Designing a minibinder against a phage head-tail joining protein

The target is the phage head-tail joining protein from Pseudovibrio.

Target sequence: MTPETKKHFEKVAKAADARWAEAVELKFLKDGRQDQSRGNTTIQAILRVGNVRNTNLSGGDALKWRGRVNSAKTQLHIAKSLYTGPEIKKGDTIRAITRDGKPWFDVLHASYRDEIRIVLELGEA

Starting binder sequence: SEEEEIEELKEQFFDYAEEIVTMLKRPELVTEELIEIASLFYEFAMKYKDELGFTEEERRFIELLRRLIERSRRELRRRQ

Backbone model:
């Protein structure tokens, strides 16, 4: 793949990322209650809402198009360079305050493994 | 390998394109900015289609994206 193609895609993806960011309310919980040491906050983040999960554990590559249409997990992507809040943990909640119904999601897993992003795996509250 | 790079890029492309199509199907989410972003993805696909080598299923999805962009542009013109 030519460097021009890769660079062009990165530019297009970056434009989408900058536009996709939406206001999301973070609520920090400890033992099911408001964590008094972590103040609730509203941030800009990329929320990807998934549908029915693809349950094919090994053979999905041959049918990738079909699986991809129906199987994306719900995730919140937060830029580490812009996030100044407290550590986000399993059991915290987020609210998509710009979407119809302002739905809540539970943080099922918070991944800090990526160098530039925090990735939250979300479940419906 | 070059084949792996192409497939990784195509996977990322369709992750974005699926999200865009989902939004374009909801009239309350259609804005000039969404259409502009959708157009950037469509134009990328058309510019590099020969290098990337889309399958028939992938081409059908890209055509759906094109149709939704066109429909959405007409909708915004009516609102003005």
């Amino acid at each position: 793949m030519t460097p021009e193609t890769k660079k062009h895609f990165e530019k297009v993806a970056k434009a989408a990322d900058a536009r996709w960011a939406e206001a999301v309310e973070l609520k920090f919980l400890k033992d099911g209650r408001q964590d008094q040491s972590r103040g609730n906050t509203t941030i800009q983040a990329i929320l990807r809402v998934g549908n029915v999960r693809n349950t094919n554990l090994s053979g999905g590559d041959a049918l990738k198009w079909r699986g991809r249409v129906n199987s994306a997990k719900t995730q919140l992507h937060i830029a580490k360079s812009l996030y100044t809040g407290p550590e986000i943990k399993k059991g915290d909640t987020i609210r998509a305050i710009t979407r119809d119904g302002k739905p809540w999601f539970d943080v099922l897993h918070a991944s800090y493994r990526d160098e530039i992003r925090i990735v939250l795996e979300l479940g419906e509250a | 390998s070059e084949e792996e790079e192409i497939e990784e890029l195509k996977e990322q492309f369709f992750d974005y394109a699926e999200e865009i199509v989902t939004m374009l199907k909801r009239p309350e989410l259609v804005t000039e900015e969404l259409i502009e972003i959708a157009s950037l993805f469509y134009e990328f696909a058309m510019k590099y289609k020969d290098e990337l080598g889309f399958t028939e299923e992938e081409r059908r999805f890209i055509e759906l994206l094109r149709r939704l962009i066109e429909r959405s542009r007409r909708e915004l013109r009516r609102r003005q």

All structures and outcomes here are computed, and none has been measured.

The first design makes the binder swaps Q12L+E19D. Gln12 rests on target Phe9, while Glu19 has no steady partner. The pair ranks better and becomes the baseline. Leu12 keeps that contact and adds target Ile116 and Arg117, and Asp19 forms a salt bridge with target Arg48. Wider nonpolar packing or the new charge pair could account for the gain.

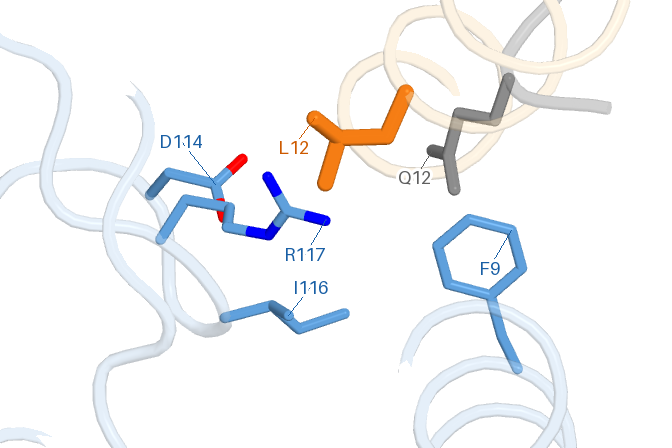
Q12L, with the old side chain gray, the new one orange, and target Phe9, Asp114, Ile116 and Arg117 blue. Here and below, any dashes link polar atoms that lie close in one sampled model; a bond that most other predictions lack is treated as absent in the text.

E8N+F61V changes a glutamate that pairs with target Arg113 beside the like-charged Asp114, and a phenylalanine against target Ala62 and Trp65. The ranking is about level, so the baseline stays. Asn8 hydrogen-bonds to the backbone of target Arg113, and Val61 keeps the ring's partners. Losing an attraction and a repulsion together may even out.

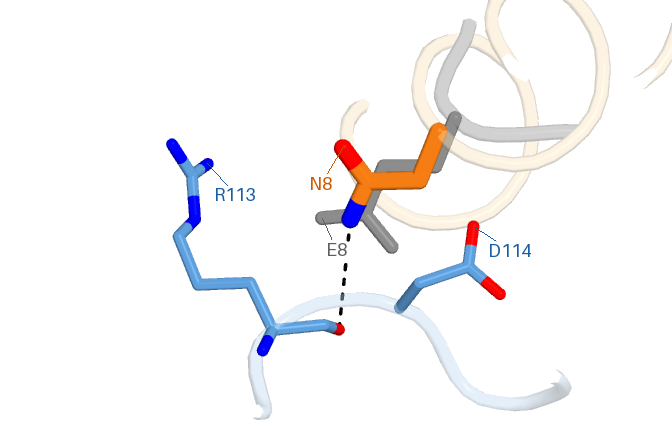
E8N beside target Arg113 and Asp114.

In F13L+D19Y+F44M, Phe13 starts on target Phe9, Asp19 on target Arg48, and Phe44 on target Thr5, His8 and Phe9. The calculation strongly disfavors this design. The binder cannot be placed with confidence, so there are no new contacts to read, though removing both rings and the acid plausibly leaves too little to anchor it.

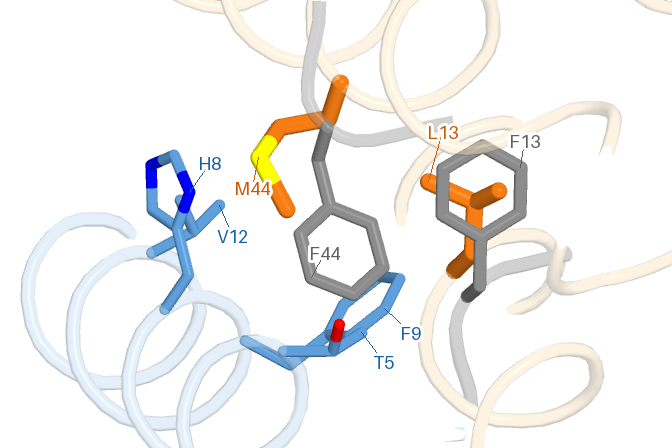
F44M and F13L with target Thr5, His8, Phe9 and Val12.

I20R+L29H+F61I alters Ile20 on target Trp20, Leu29 in a binder loop without steady contact, and Phe61 on target Ala62 and Trp65. It ranks about the same and is set aside. Arg20 still lies on target Trp20, while binder positions 14, 57 and 61 all let go of target Trp65, suggesting that this patch contributes little here.

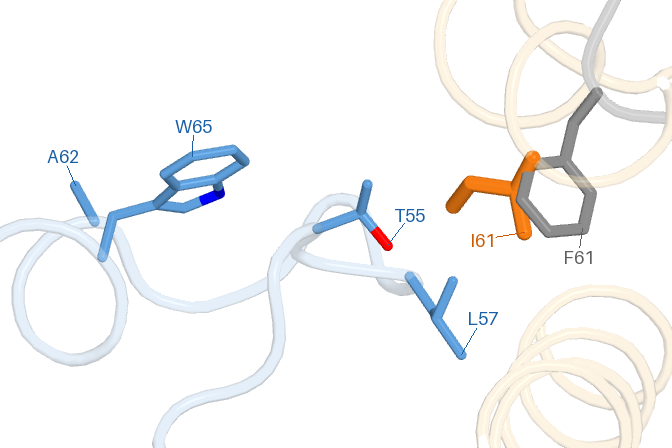
F61I near target Thr55, Leu57, Ala62 and Trp65.

With M23V+M46I+F61V, the old residues are Met23 on target Trp20, Met46 with no steady partner, and Phe61 on target Ala62 and Trp65. The design is predicted to bind more tightly, and all three swaps carry forward. Val23 only grazes target Trp20, which binder Asp19 now touches; Val61 meets target Leu57, and binder Glu7 pairs with target Arg66. Smaller side chains may let the helices settle differently, but no single swap can take the credit.

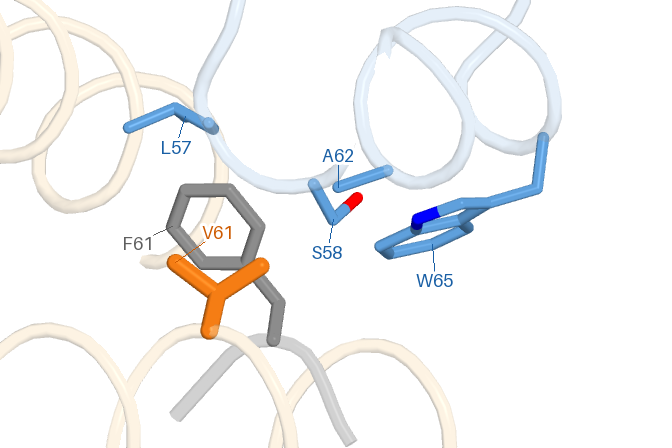
F61V near target Leu57, Ser58, Ala62 and Trp65.

D19Q+F44L replaces the aspartate on target Trp20 and Arg48, and the ring on target Thr5, His8 and Phe9. It ranks far worse. Neutral Gln19 loses the salt bridge, Leu44 trades target Thr5 for Val12, and the binder shifts, taking Leu12 off target Phe9. Both the charge and the ring may help hold the helices in register.

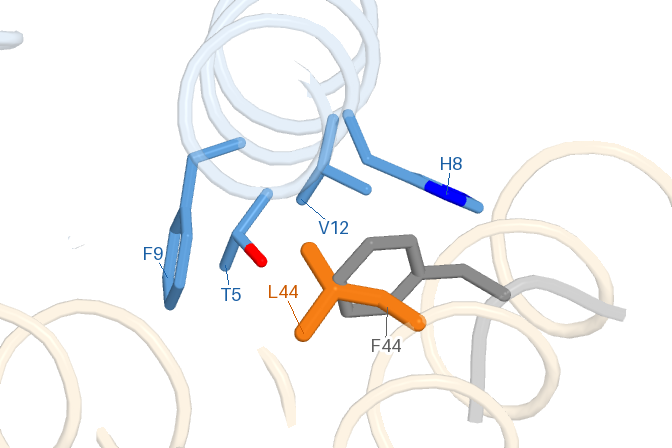
F44L against target Thr5, His8, Phe9 and Val12.

E2D+L12E+D19E involves Glu2 on target Met1, Leu12 on target Phe9 and Arg117, and Asp19 on target Trp20 and Arg48. Predicted binding is weaker. Asp2 keeps only its hydrogen bond, Glu12 brings negative charge near target Asp114, and Glu19 has no steady partner, as at the start. Repulsion and the lost salt bridge are likely costs.

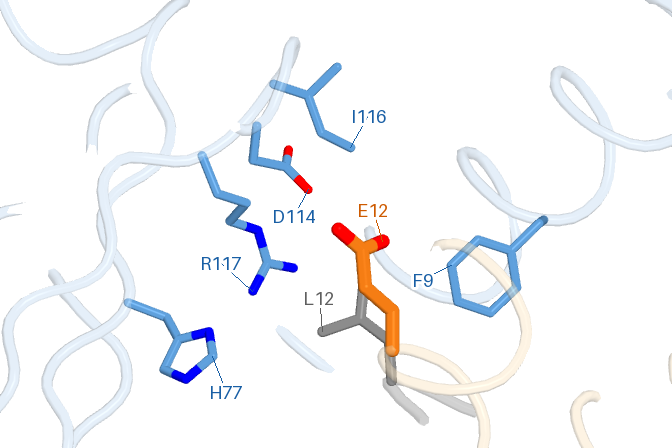
L12E among target Phe9, His77, Asp114, Ile116 and Arg117.

E18T+I46M changes Glu18, which lies against target Asn54 and Leu57, and Ile46, which has no steady contact. The design ranks worse. Thr18 touches target Arg53, Leu57 and Leu63, and binder Asp15 loses its salt bridge to target Arg68. That loss may matter, although the contacts cannot reveal any effect of Met46.

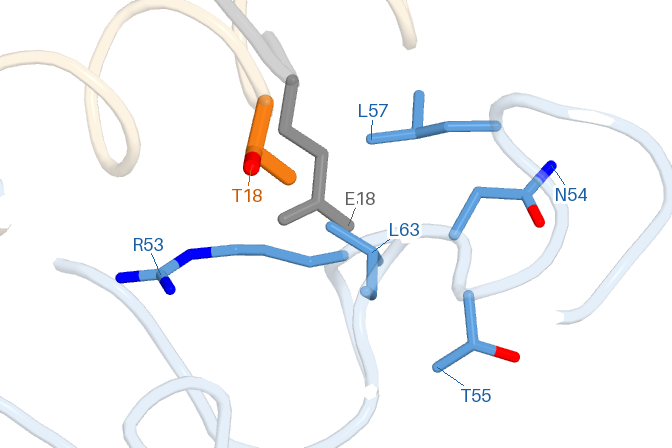
E18T with target Arg53, Asn54, Thr55, Leu57 and Leu63.

In Y16E+A17I, Tyr16 covers target Phe9, Ala13 and Ala16 and hydrogen-bonds to target Asp17 and Arg117, while Ala17 brushes target Leu57. The calculation disfavors the pair. Glu16 bridges to target Arg48 and Arg117 but sits near the acidic target Asp17, and Ile17 finds no partner. In this pose, the salt bridges apparently fail to repay the repulsion and lost packing.

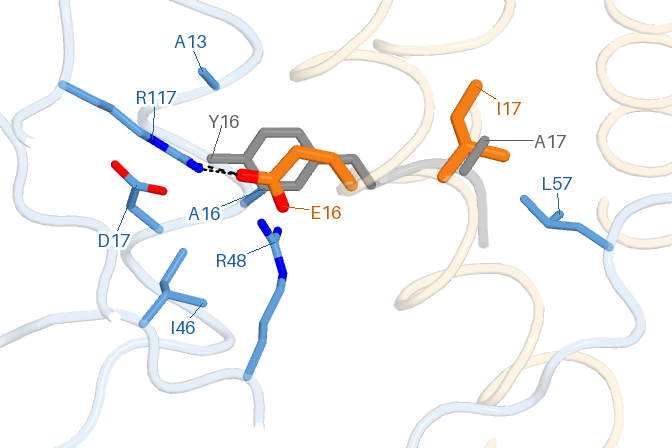
Y16E and A17I with target Ala13, Ala16, Asp17, Arg48, Leu57 and Arg117.

L9A+K25E trims a leucine on target Met1 and Phe9 and reverses the charge of a lysine hydrogen-bonded to the backbone of target Asn56. It ranks better and is the new baseline. Ala9 keeps the same partners, and Glu25 just skims target Ala62 and Leu63. Binder Asp15 moves from target Arg68 to Arg48, and binder Tyr16 reaches target Ile46 and His77, so the benefit may come from reseating the first helix.

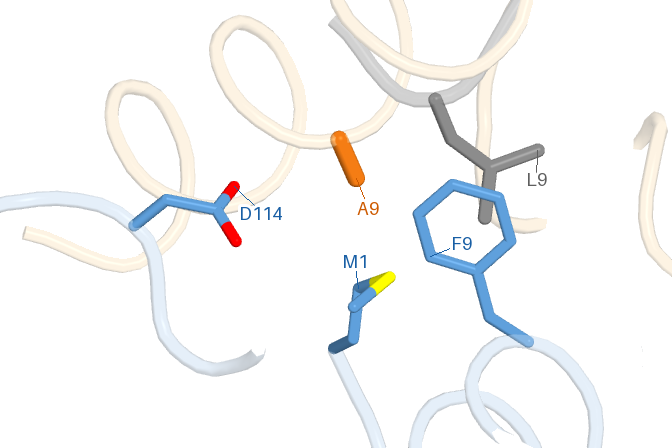
L9A near target Met1, Phe9 and Asp114.

Y16M+E18R replaces Tyr16, now on target Ile46 and hydrogen-bonded to target His77 and Arg117, and Glu18, now on target Trp65 and paired with target Arg66. The design is predicted to bind more weakly. Met16 touches target Phe9, Ala13 and Arg117 without hydrogen bonds, and Arg18 lies on target Trp65 and Val69 without a salt bridge. Either polar loss could be responsible.

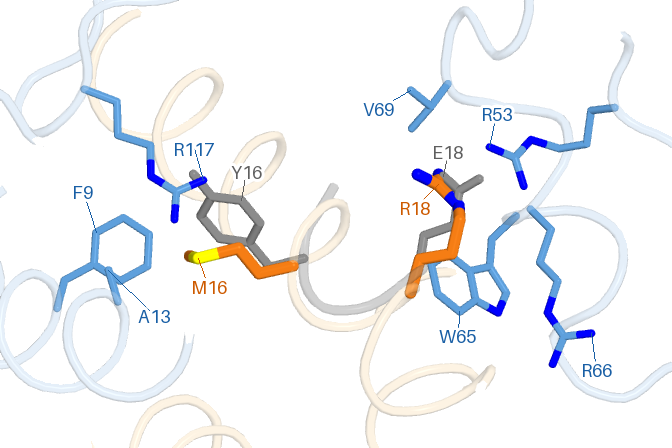
Y16M and E18R with target Phe9, Ala13, Trp65, Arg66, Val69 and Arg117.

F14L+F44L takes one ring off target Trp65 and another off target Thr5, His8, Phe9 and Val12. This ranks worse. Leu14 has no steady contact, Leu44 again misses target Thr5, and binder Leu12 again leaves target Phe9. The repetition suggests that leucine at 44 is too small to span this stretch of helix, though F14L may contribute.

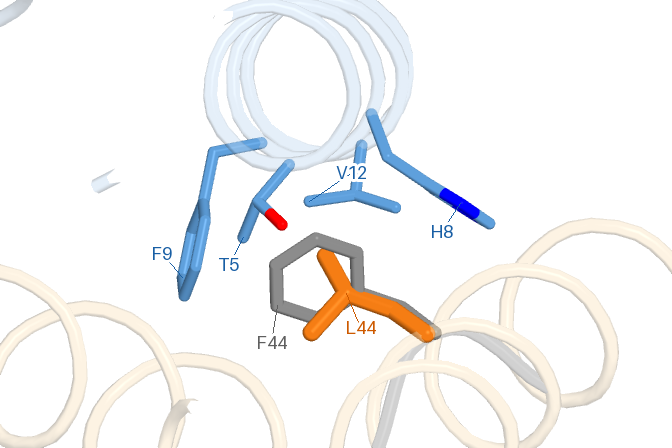
F44L beside target Thr5, His8, Phe9 and Val12.

Y16M+F44Y changes the tyrosine on target Ile46, His77 and Arg117 and adds a hydroxyl to the ring on target Thr5, His8, Phe9 and Val12. The design ranks far worse, and no reliable complex emerges. Since Y16M did less harm alongside E18R, a poorly accommodated hydroxyl at 44 is a reasonable suspect, but no contacts can confirm it.

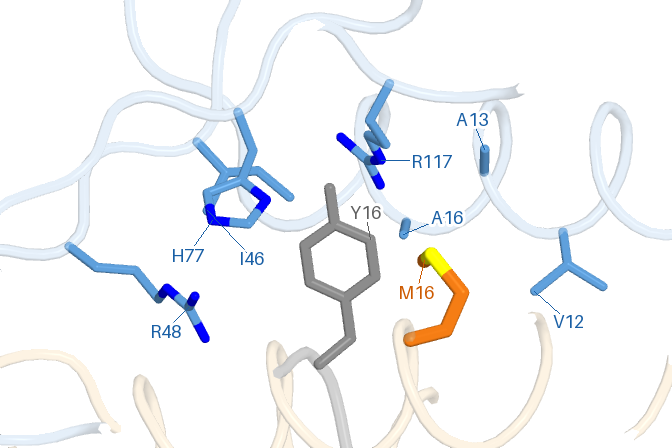
Y16M among target Ala13, Ala16, Ile46, Arg48, His77 and Arg117.

E18T+E25K removes the acid on target Trp65 and Arg66 and the one grazing target Ala62 and Leu63. Predicted binding is much weaker. Thr18 touches target Leu63 and Lys25 touches target Thr55 and Leu57, while binder Asp15 and Tyr16 lose target Arg48 and Ile46, respectively. This partly undoes the earlier reseating, which suggests that negative charge helps position the helix along the target's arginines.

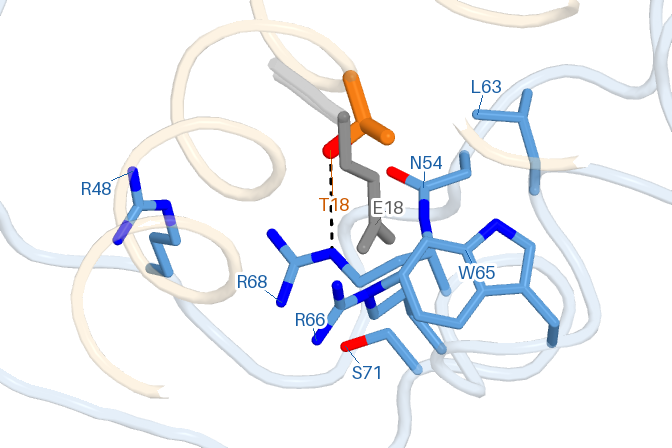
E18T near target Arg48, Leu63, Trp65, Arg66 and Arg68.

In E8N+L52F, Glu8 sits by target Arg113 and Asp114, and Leu52 rests on target Met1. The calculation favors the pair, and both join the baseline. Asn8 lies against target Arg113 with no charge to repel its neighbor, Phe52 covers target Met1 and Thr5, and binder Ile6 also reaches target Met1. E8N brought no gain alongside F61V, which points toward Phe52, although the baseline was different then.

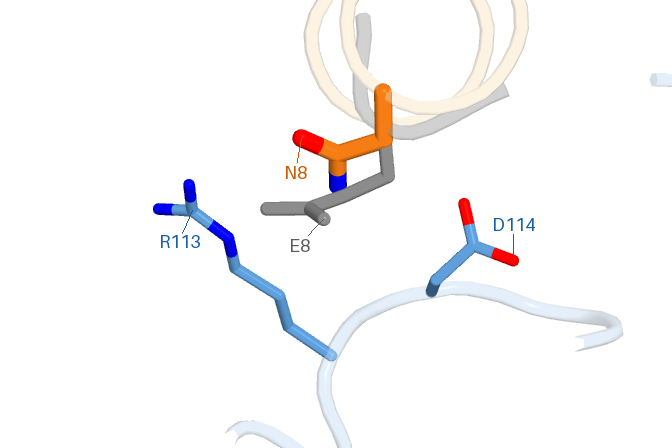
E8N with target Arg113 and Asp114.

E5N+Y16E+E18D alters Glu5 by target Met1 and Glu115, Tyr16 on target Ala16, Ile46, His77 and Arg117, and Glu18 on target Arg66. The ranking hardly moves, and the baseline is kept. Asn5 removes a like-charge contact with target Glu115, Glu16 bonds to target His77 and Arg117, and Asp18 bridges to target Arg53, Arg66 and Arg68. These gains may offset the lost ring, especially as Glu16 now avoids target Asp17.

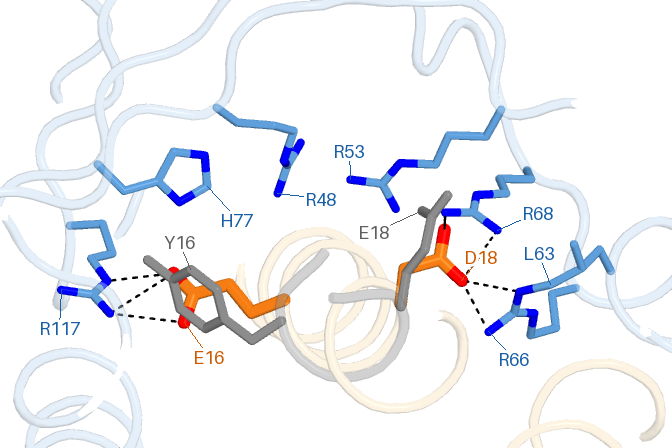
Y16E and E18D with target Arg53, Arg66, Arg68, His77 and Arg117.

A9I+L12D enlarges the alanine on target Met1 and Phe9 and replaces the leucine among target Phe9, His77, Ile116 and Arg117. It ranks worse. Ile9 adds target Ile116, but Asp12 keeps only target Phe9 and sits near target Asp114. As with Glu12, repulsion and poorer packing are likely causes, though the bulk at 9 may also interfere.

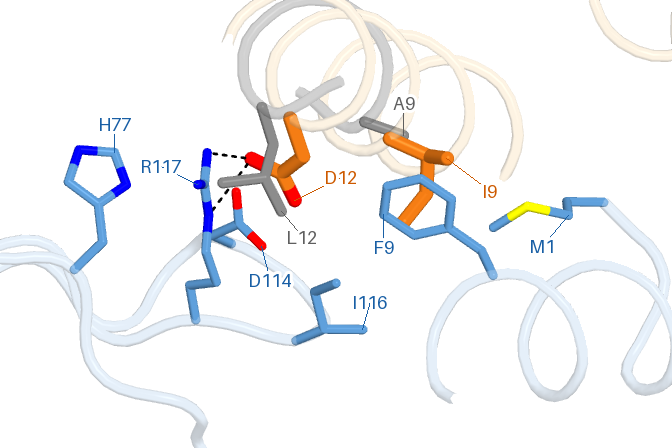
L12D and A9I among target Met1, Phe9, His77, Asp114, Ile116 and Arg117.

The best design carries E8N+L9A+Q12L+E19D+M23V+K25E+M46I+L52F+F61V. It ranks far better than the start, and its interface is predicted with confidence.

Final binder sequence: SEEEEIENAKELFFDYAEDIVTVLERPELVTEELIEIASLFYEFAIKYKDEFGFTEEERRVIELLRRLIERSRRELRRRQ

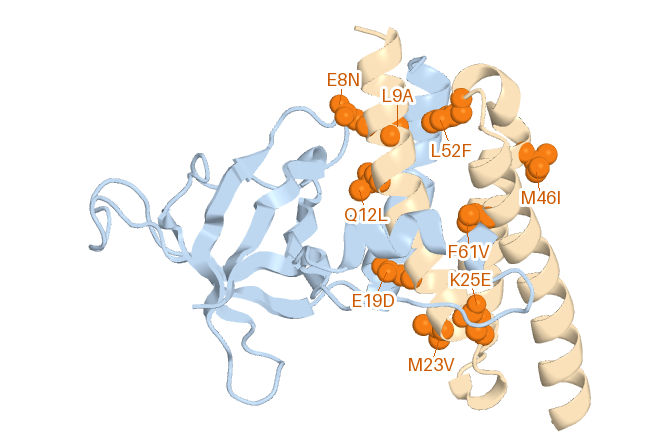
The final complex, with the target pale blue, the binder pale orange, and side chains that differ from the start as orange spheres.

The predictions favor a binder that covers the target's N-terminal helix with nonpolar side chains: Phe44 across target Thr5, His8, Phe9 and Val12, supported by binder Phe13, Phe41, Tyr48 and Phe52, with binder Ile20 and Leu34 on target Trp20. They favor leucine at binder position 12, between target Phe9 and Ile116, and tyrosine at 16 to hydrogen-bond with target His77 and Arg117, although glutamate is tolerated there in one combination. The target's arginines call for acids, with binder Asp15 and Asp19 facing Arg48 and binder Glu18 facing Arg66.

Because swaps always came in groups, these preferences are inferences. The calculation disfavors designs that replace binder Phe44, put an acid at binder position 12 near target Asp114, or strip the negative charge from binder positions 18 and 19.